The target is Faa4p, a long chain fatty acid-CoA synthetase from Mycobacteriaceae, though this sequence may be just one domain of it. The site is a set of strands and their adjoining loops, with exposed hydrophobic side chains and backbone groups available for hydrogen bonding.

Target sequence: MPMQPTLRRAQSLRSSRTHRKSFPTIGQSFDIEVTRETSGWLIRIPEIGGVTRARHRATVELAAREYIAERTGIPIGYIAIFVARETG

Starting 92-residue minibinder: SEEEELREAIIQFALRFFEKVVDRSLPLPLSRGEERRLERRIREAIEAMERQLRALPPLSSEEAKQRAAYIALEEARRIAEEFVAEVRRRRQ

The structures and binding effects here are all a prediction model's educated guesses, and none has been measured.

In the starting complex, binder helix 1 runs from target Phe23 and Ile26 across the strands to Asp31 and Phe82. Binder helix 3 lies along the target stretch from Pro75 to Ile81. Each variant is made from, and compared with, the best design so far, which I call the parent sequence.

Re: S25Y+E47S on this binder, it is predicted to bind far more loosely, with no reliable placement on the target. Binder Ser25 only grazes target Phe82, and binder Glu47 in helix 2 has no lasting contact. A tyrosine may crowd the interface edge, or serine may weaken helix 2, but the contacts don't settle it.

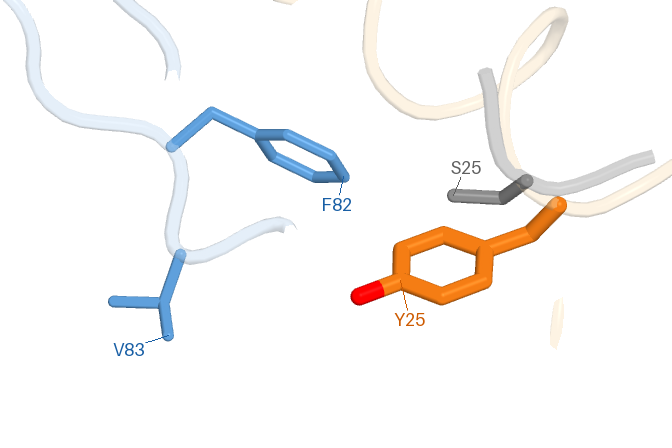
S25Y beside target Phe82 and Val83, with the old side chain gray, the new one orange and target residues blue. In every panel, a dashed line is a polar contact in that particular model; the discussion ignores those that don't recur across predictions.

By the model's reckoning, the E8W+Q66T variant is a far weaker binder than the parent sequence. Binder position 8 trades target Phe23 for Arg14. Binder Gln66 lies against target Pro75, Gly77 and Tyr78 and hydrogen-bonds to the Gly77 backbone, whereas threonine keeps only the packing against Gly77. Its shorter reach may be part of the cost, and new helix 1 contacts elsewhere don't compensate.

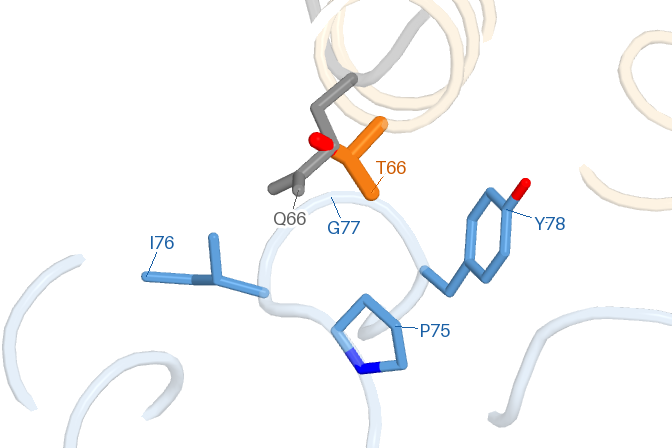
Q66T with target Pro75, Ile76, Gly77 and Tyr78.

The predicted affinity conferred by F13M+E19Q trails that of the parent sequence by a wide margin, and the complex becomes uncertain. Binder Phe13 nestles among target Ile26, Gly27, Gln28, Tyr78 and Ala80, while binder Glu19 has no regular partner. I suspect flexible methionine fills that space less well than a flat ring.

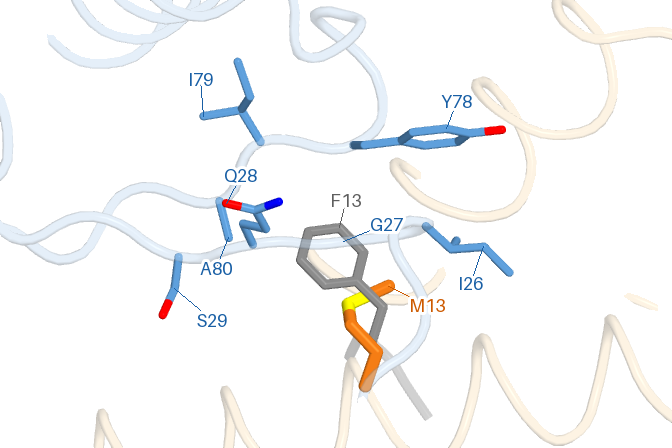
F13M among target Ile26, Gly27, Gln28, Tyr78 and Ala80.

With E8K+F17K, expect much looser binding, as the model finds no convincing arrangement. In the parent, binder Glu8 touches target Phe23, and binder Phe17 covers target Ser29, Ala80, Ile81 and Phe82. Burying a lysine's charge on that largely nonpolar patch is the likelier problem.

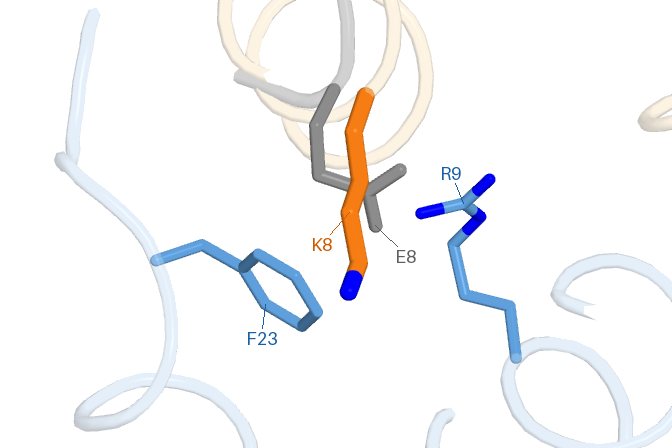
E8K near target Arg9 and Phe23, with the variant overlaid on the parent's pose.

The model reckons F17D+E62R a much weaker binder too, and cannot place it reliably. Binder Glu62 in helix 3 only brushes target Tyr78, so suspicion again falls on binder position 17. Aspartate lacks the ring's packing surface and is costly to strip of water.

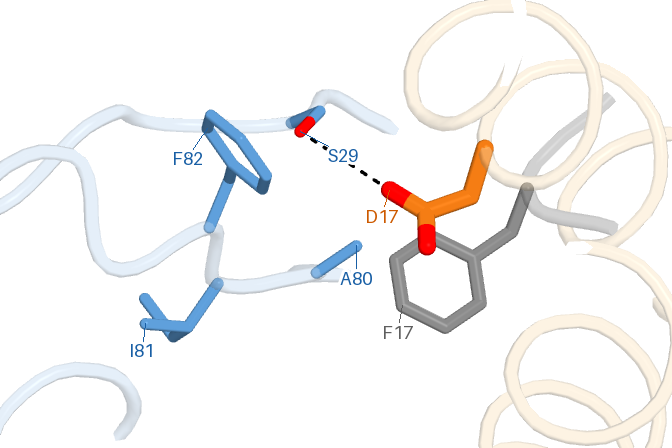
F17D facing target Ser29, Ala80, Ile81 and Phe82.

The computed affinity of E8R+Q12R falls below that of the parent sequence. Both original binder residues rest against target Phe23. Afterwards the binder shifts: its Arg8 has no stable partner, its Arg12 meets target Arg14, and its Ile42 leaves target Ala10. Extra positive charge may be unwelcome beside this arginine-rich part of the target.

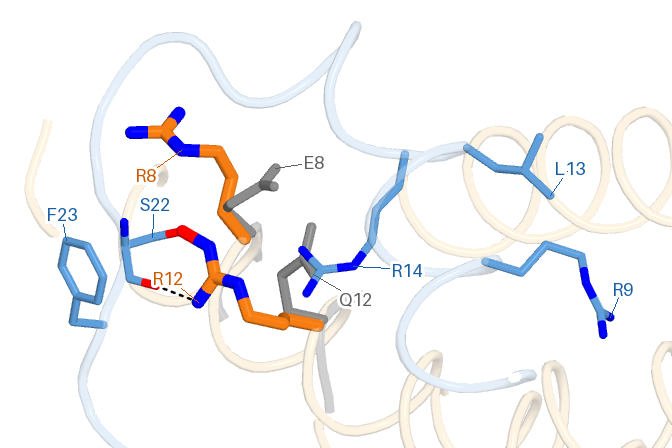
E8R+Q12R with target Arg9, Arg14 and Phe23.

As for F17Y+K20D, the prediction is far looser binding with no dependable pose. Binder Lys20 normally hydrogen-bonds to target Ser29, forms a salt bridge with Asp31 and leans on Phe82. Aspartate would face a like charge there, while tyrosine at binder position 17 adds a hydroxyl to a packed surface. Either could be responsible.

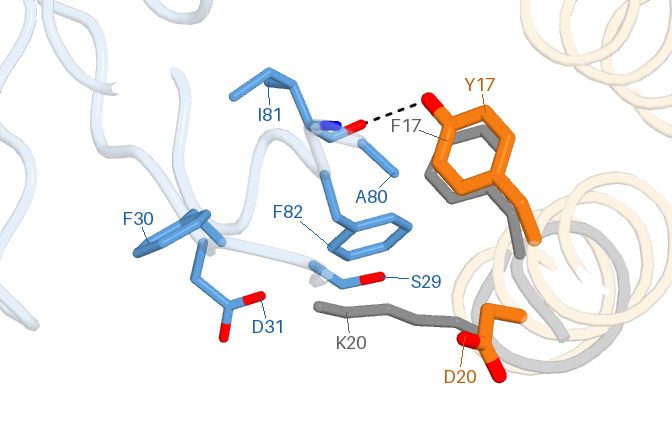
F17Y+K20D opposite target Ser29, Asp31, Ala80 and Phe82.

According to the model, F13Y+R43E is a far weaker binder than the parent sequence, again without a trustworthy placement. Binder Arg43 has no persistent target contact, which points toward Phe13. Its niche between target Ile26 and Ala80 may lack room or a partner for a hydroxyl, though the helix 2 charge reversal could contribute.

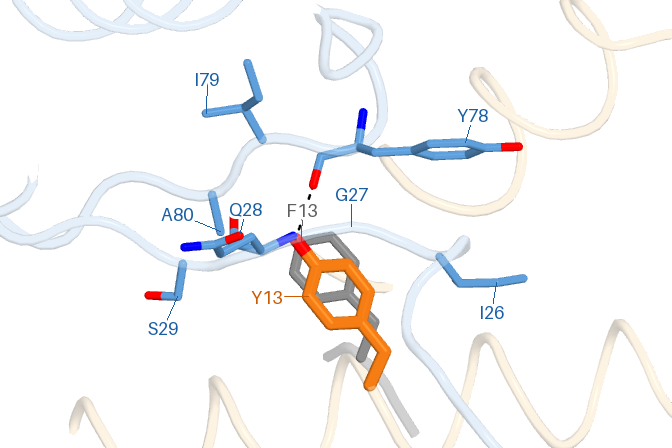
F13Y surrounded by target Ile26, Gln28, Tyr78 and Ala80.

The affinity expected from L15I+R24W lags far behind the parent's. Binder position 15 makes no stable contact either way. At binder position 24, tryptophan keeps arginine's packing against target Phe82 but loses the salt bridge to Asp31. That suggests the charge pair matters, although beta-branched isoleucine could also disturb helix 1.

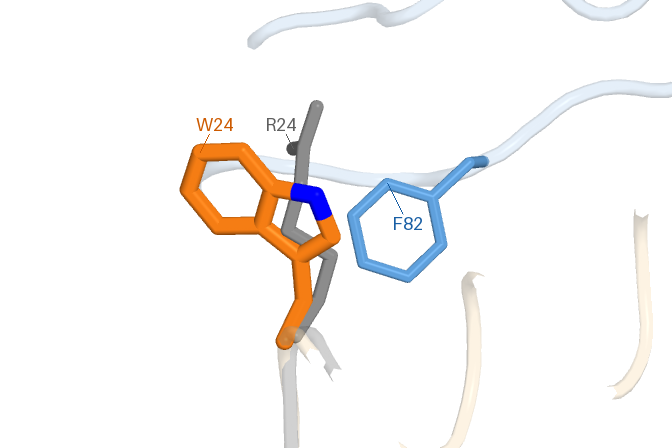
R24W beside target Phe82, with the parent overlaid on the new pose.

Re: E62I+K65V, modelled binding is much looser, and no clear complex emerges. Binder Glu62 and Lys65 merely skim target Tyr78, so direct contacts explain little. Swapping helix-friendly charged residues for beta-branched hydrophobic ones may destabilize helix 3.

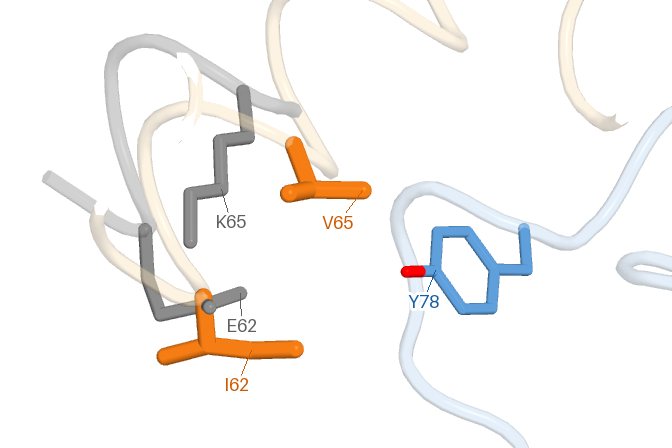
E62I+K65V next to target Tyr78.

By the model's estimate, I10R+L30S is a far weaker binder, with no credible docking. Binder Ile10 sits against target Ile26, whereas binder Leu30 is in a loop without steady target contact. A long, charged arginine plausibly spoils the hydrophobic pairing of the isoleucines.

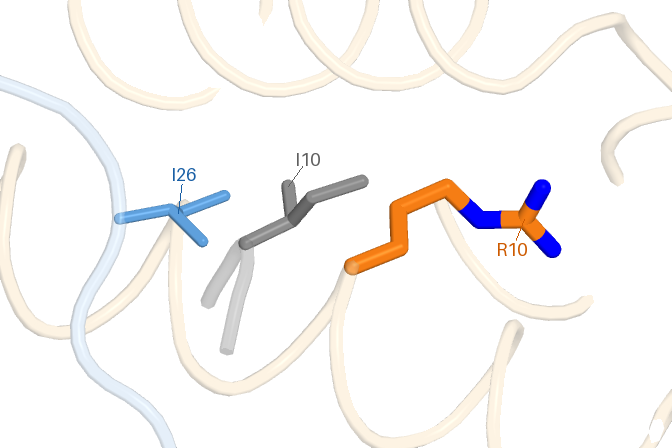
I10R by target Ile26, with the variant superimposed on the parent's pose.

The predicted affinity conferred by L15Q+E50K roughly equals that of the parent sequence, which stays in place. Neither binder position engages the target steadily, before or after. The pose shifts and binder Ile42 parts from target Ala10, so that contact appears dispensable.

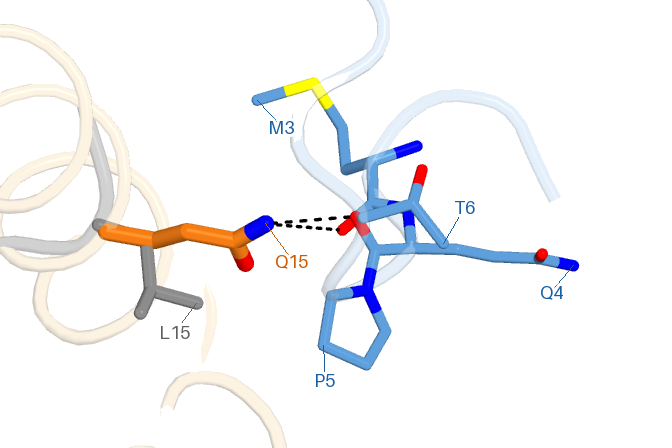
L15Q near target Met3 through Thr6, with the parent superimposed on the new pose.

With E8Y+R16D, the binder is expected to hold the target about as well as the parent does, and the pair isn't kept. Binder Tyr8 loses target Phe23. Binder Arg16's hydrogen bonds to the backbone of target Ile26 and Gly27 give way to a faint touch between aspartate and target Arg14. Binder Ala9 and Gln12 also lose their packing. Either these contacts matter little, or an acid near the target's arginines offsets their loss.

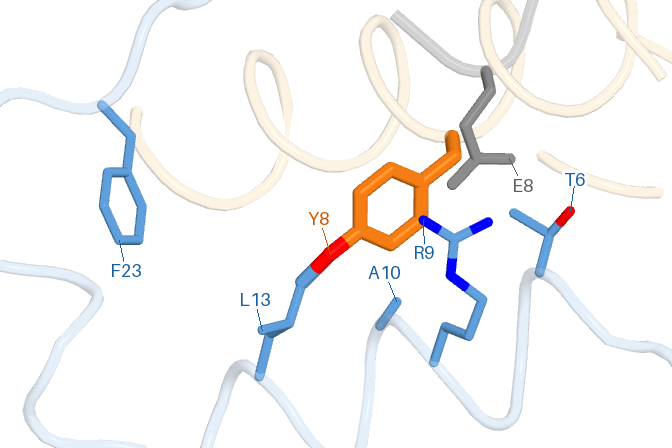
E8Y with target Arg9, Leu13 and Phe23.

The model rates I10P+E50D a much weaker binder than the parent sequence and cannot settle on a pose. Binder Glu50 has no regular target partner, but proline replaces the isoleucine that meets target Ile26. Lacking a backbone NH, it probably distorts helix 1 as well.

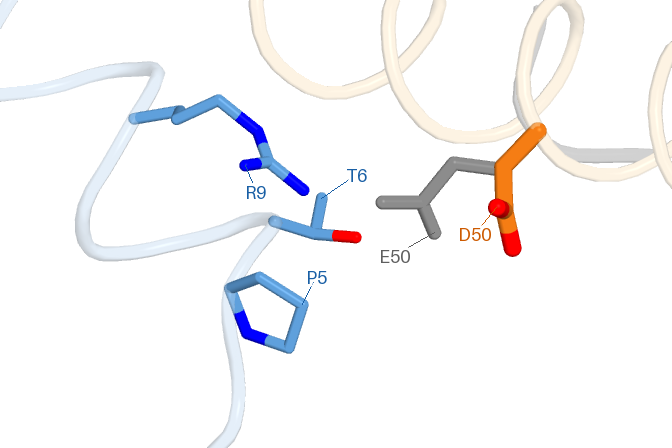
E50D near target Pro5, Thr6 and Arg9, with the variant laid over the parent's pose.

The modelled affinity of L15I+I46R trails the parent's. Neither position holds a target contact, yet binder Gln12, Phe17 and Ile42 lose target Phe23, Phe82 and Ala10 respectively, while binder Glu5 picks up Phe23. The effect looks indirect, perhaps through repulsion from the target's arginines or strain from isoleucine in helix 1.

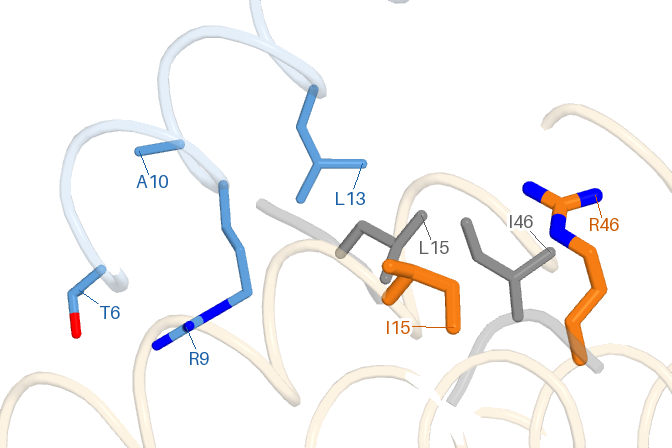
L15I+I46R with target Thr6, Arg9, Ala10 and Leu13.

Re: E5A+L73V, it is predicted to bind far more tightly and becomes the parent sequence. Binder Ala5 lightly touches target Phe23, where glutamate had no lasting contact, and binder Val73 rests on target Ala80 just as leucine did. Such small contact changes don't explain so large a gain. Valine might let helix 3 sit more snugly, or alanine might suit the neighboring ring better, but neither is tested alone.

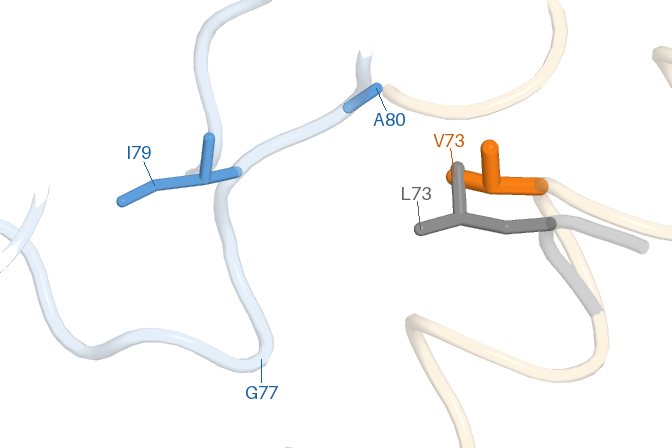
L73V facing target Gly77, Ile79 and Ala80.

By the model's reckoning, the E35R+I46D variant is a stronger binder than this new parent, and it is carried forward. The pose shifts, although neither helix 2 position has a steady target contact before or after. Long-range attraction between binder Asp46 and target Arg14 and Arg17 would fit the poorer result with arginine at that position, but E35R may contribute too.

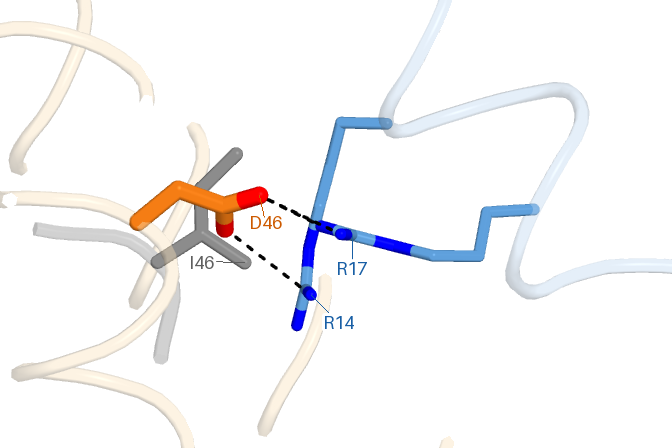
I46D near target Arg14 and Arg17.

The best design overall is therefore E5A+E35R+I46D+L73V, predicted to bind far better than the start: SEEEALREAIIQFALRFFEKVVDRSLPLPLSRGERRRLERRIREADEAMERQLRALPPLSSEEAKQRAAYIAVEEARRIAEEFVAEVRRRRQ

Its interface is modelled with confidence and retains the original helix 1 and helix 3 contacts. In addition, binder Val21 now meets target Phe82, and binder Tyr70 lies against target Arg65.

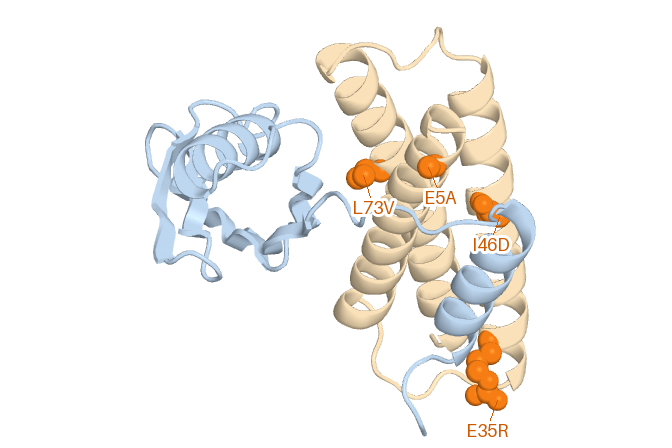
The final complex, with the target pale blue, the binder pale orange and side chains that differ from the start as orange spheres.

Since all substitutions come in pairs, preferences at single positions are inferences. The predictions favor a hydrophobic center on binder helix 1: Ile10 against target Ile26, Phe13 between target Ile26 and Ala80, and Phe17 over target Ala80 to Phe82. Beside it, they favor positive side chains at binder positions 20 and 24 to pair with target Asp31. On binder helix 3, the preferred design has Gln66 and Arg77 reaching the target backbone and a compact valine at 73. Farther out, it has a small alanine at 5, arginine at 35 and an acid at 46, while positions 8 and 16 look more negotiable.

The predictions argue against replacing binder Phe13 or Phe17, even with tyrosine, and against arginine or proline at 10, losing the salt bridges to target Asp31, beta-branched residues at 62, 65 and 66, or adding positive charge opposite the target's arginine-rich stretch.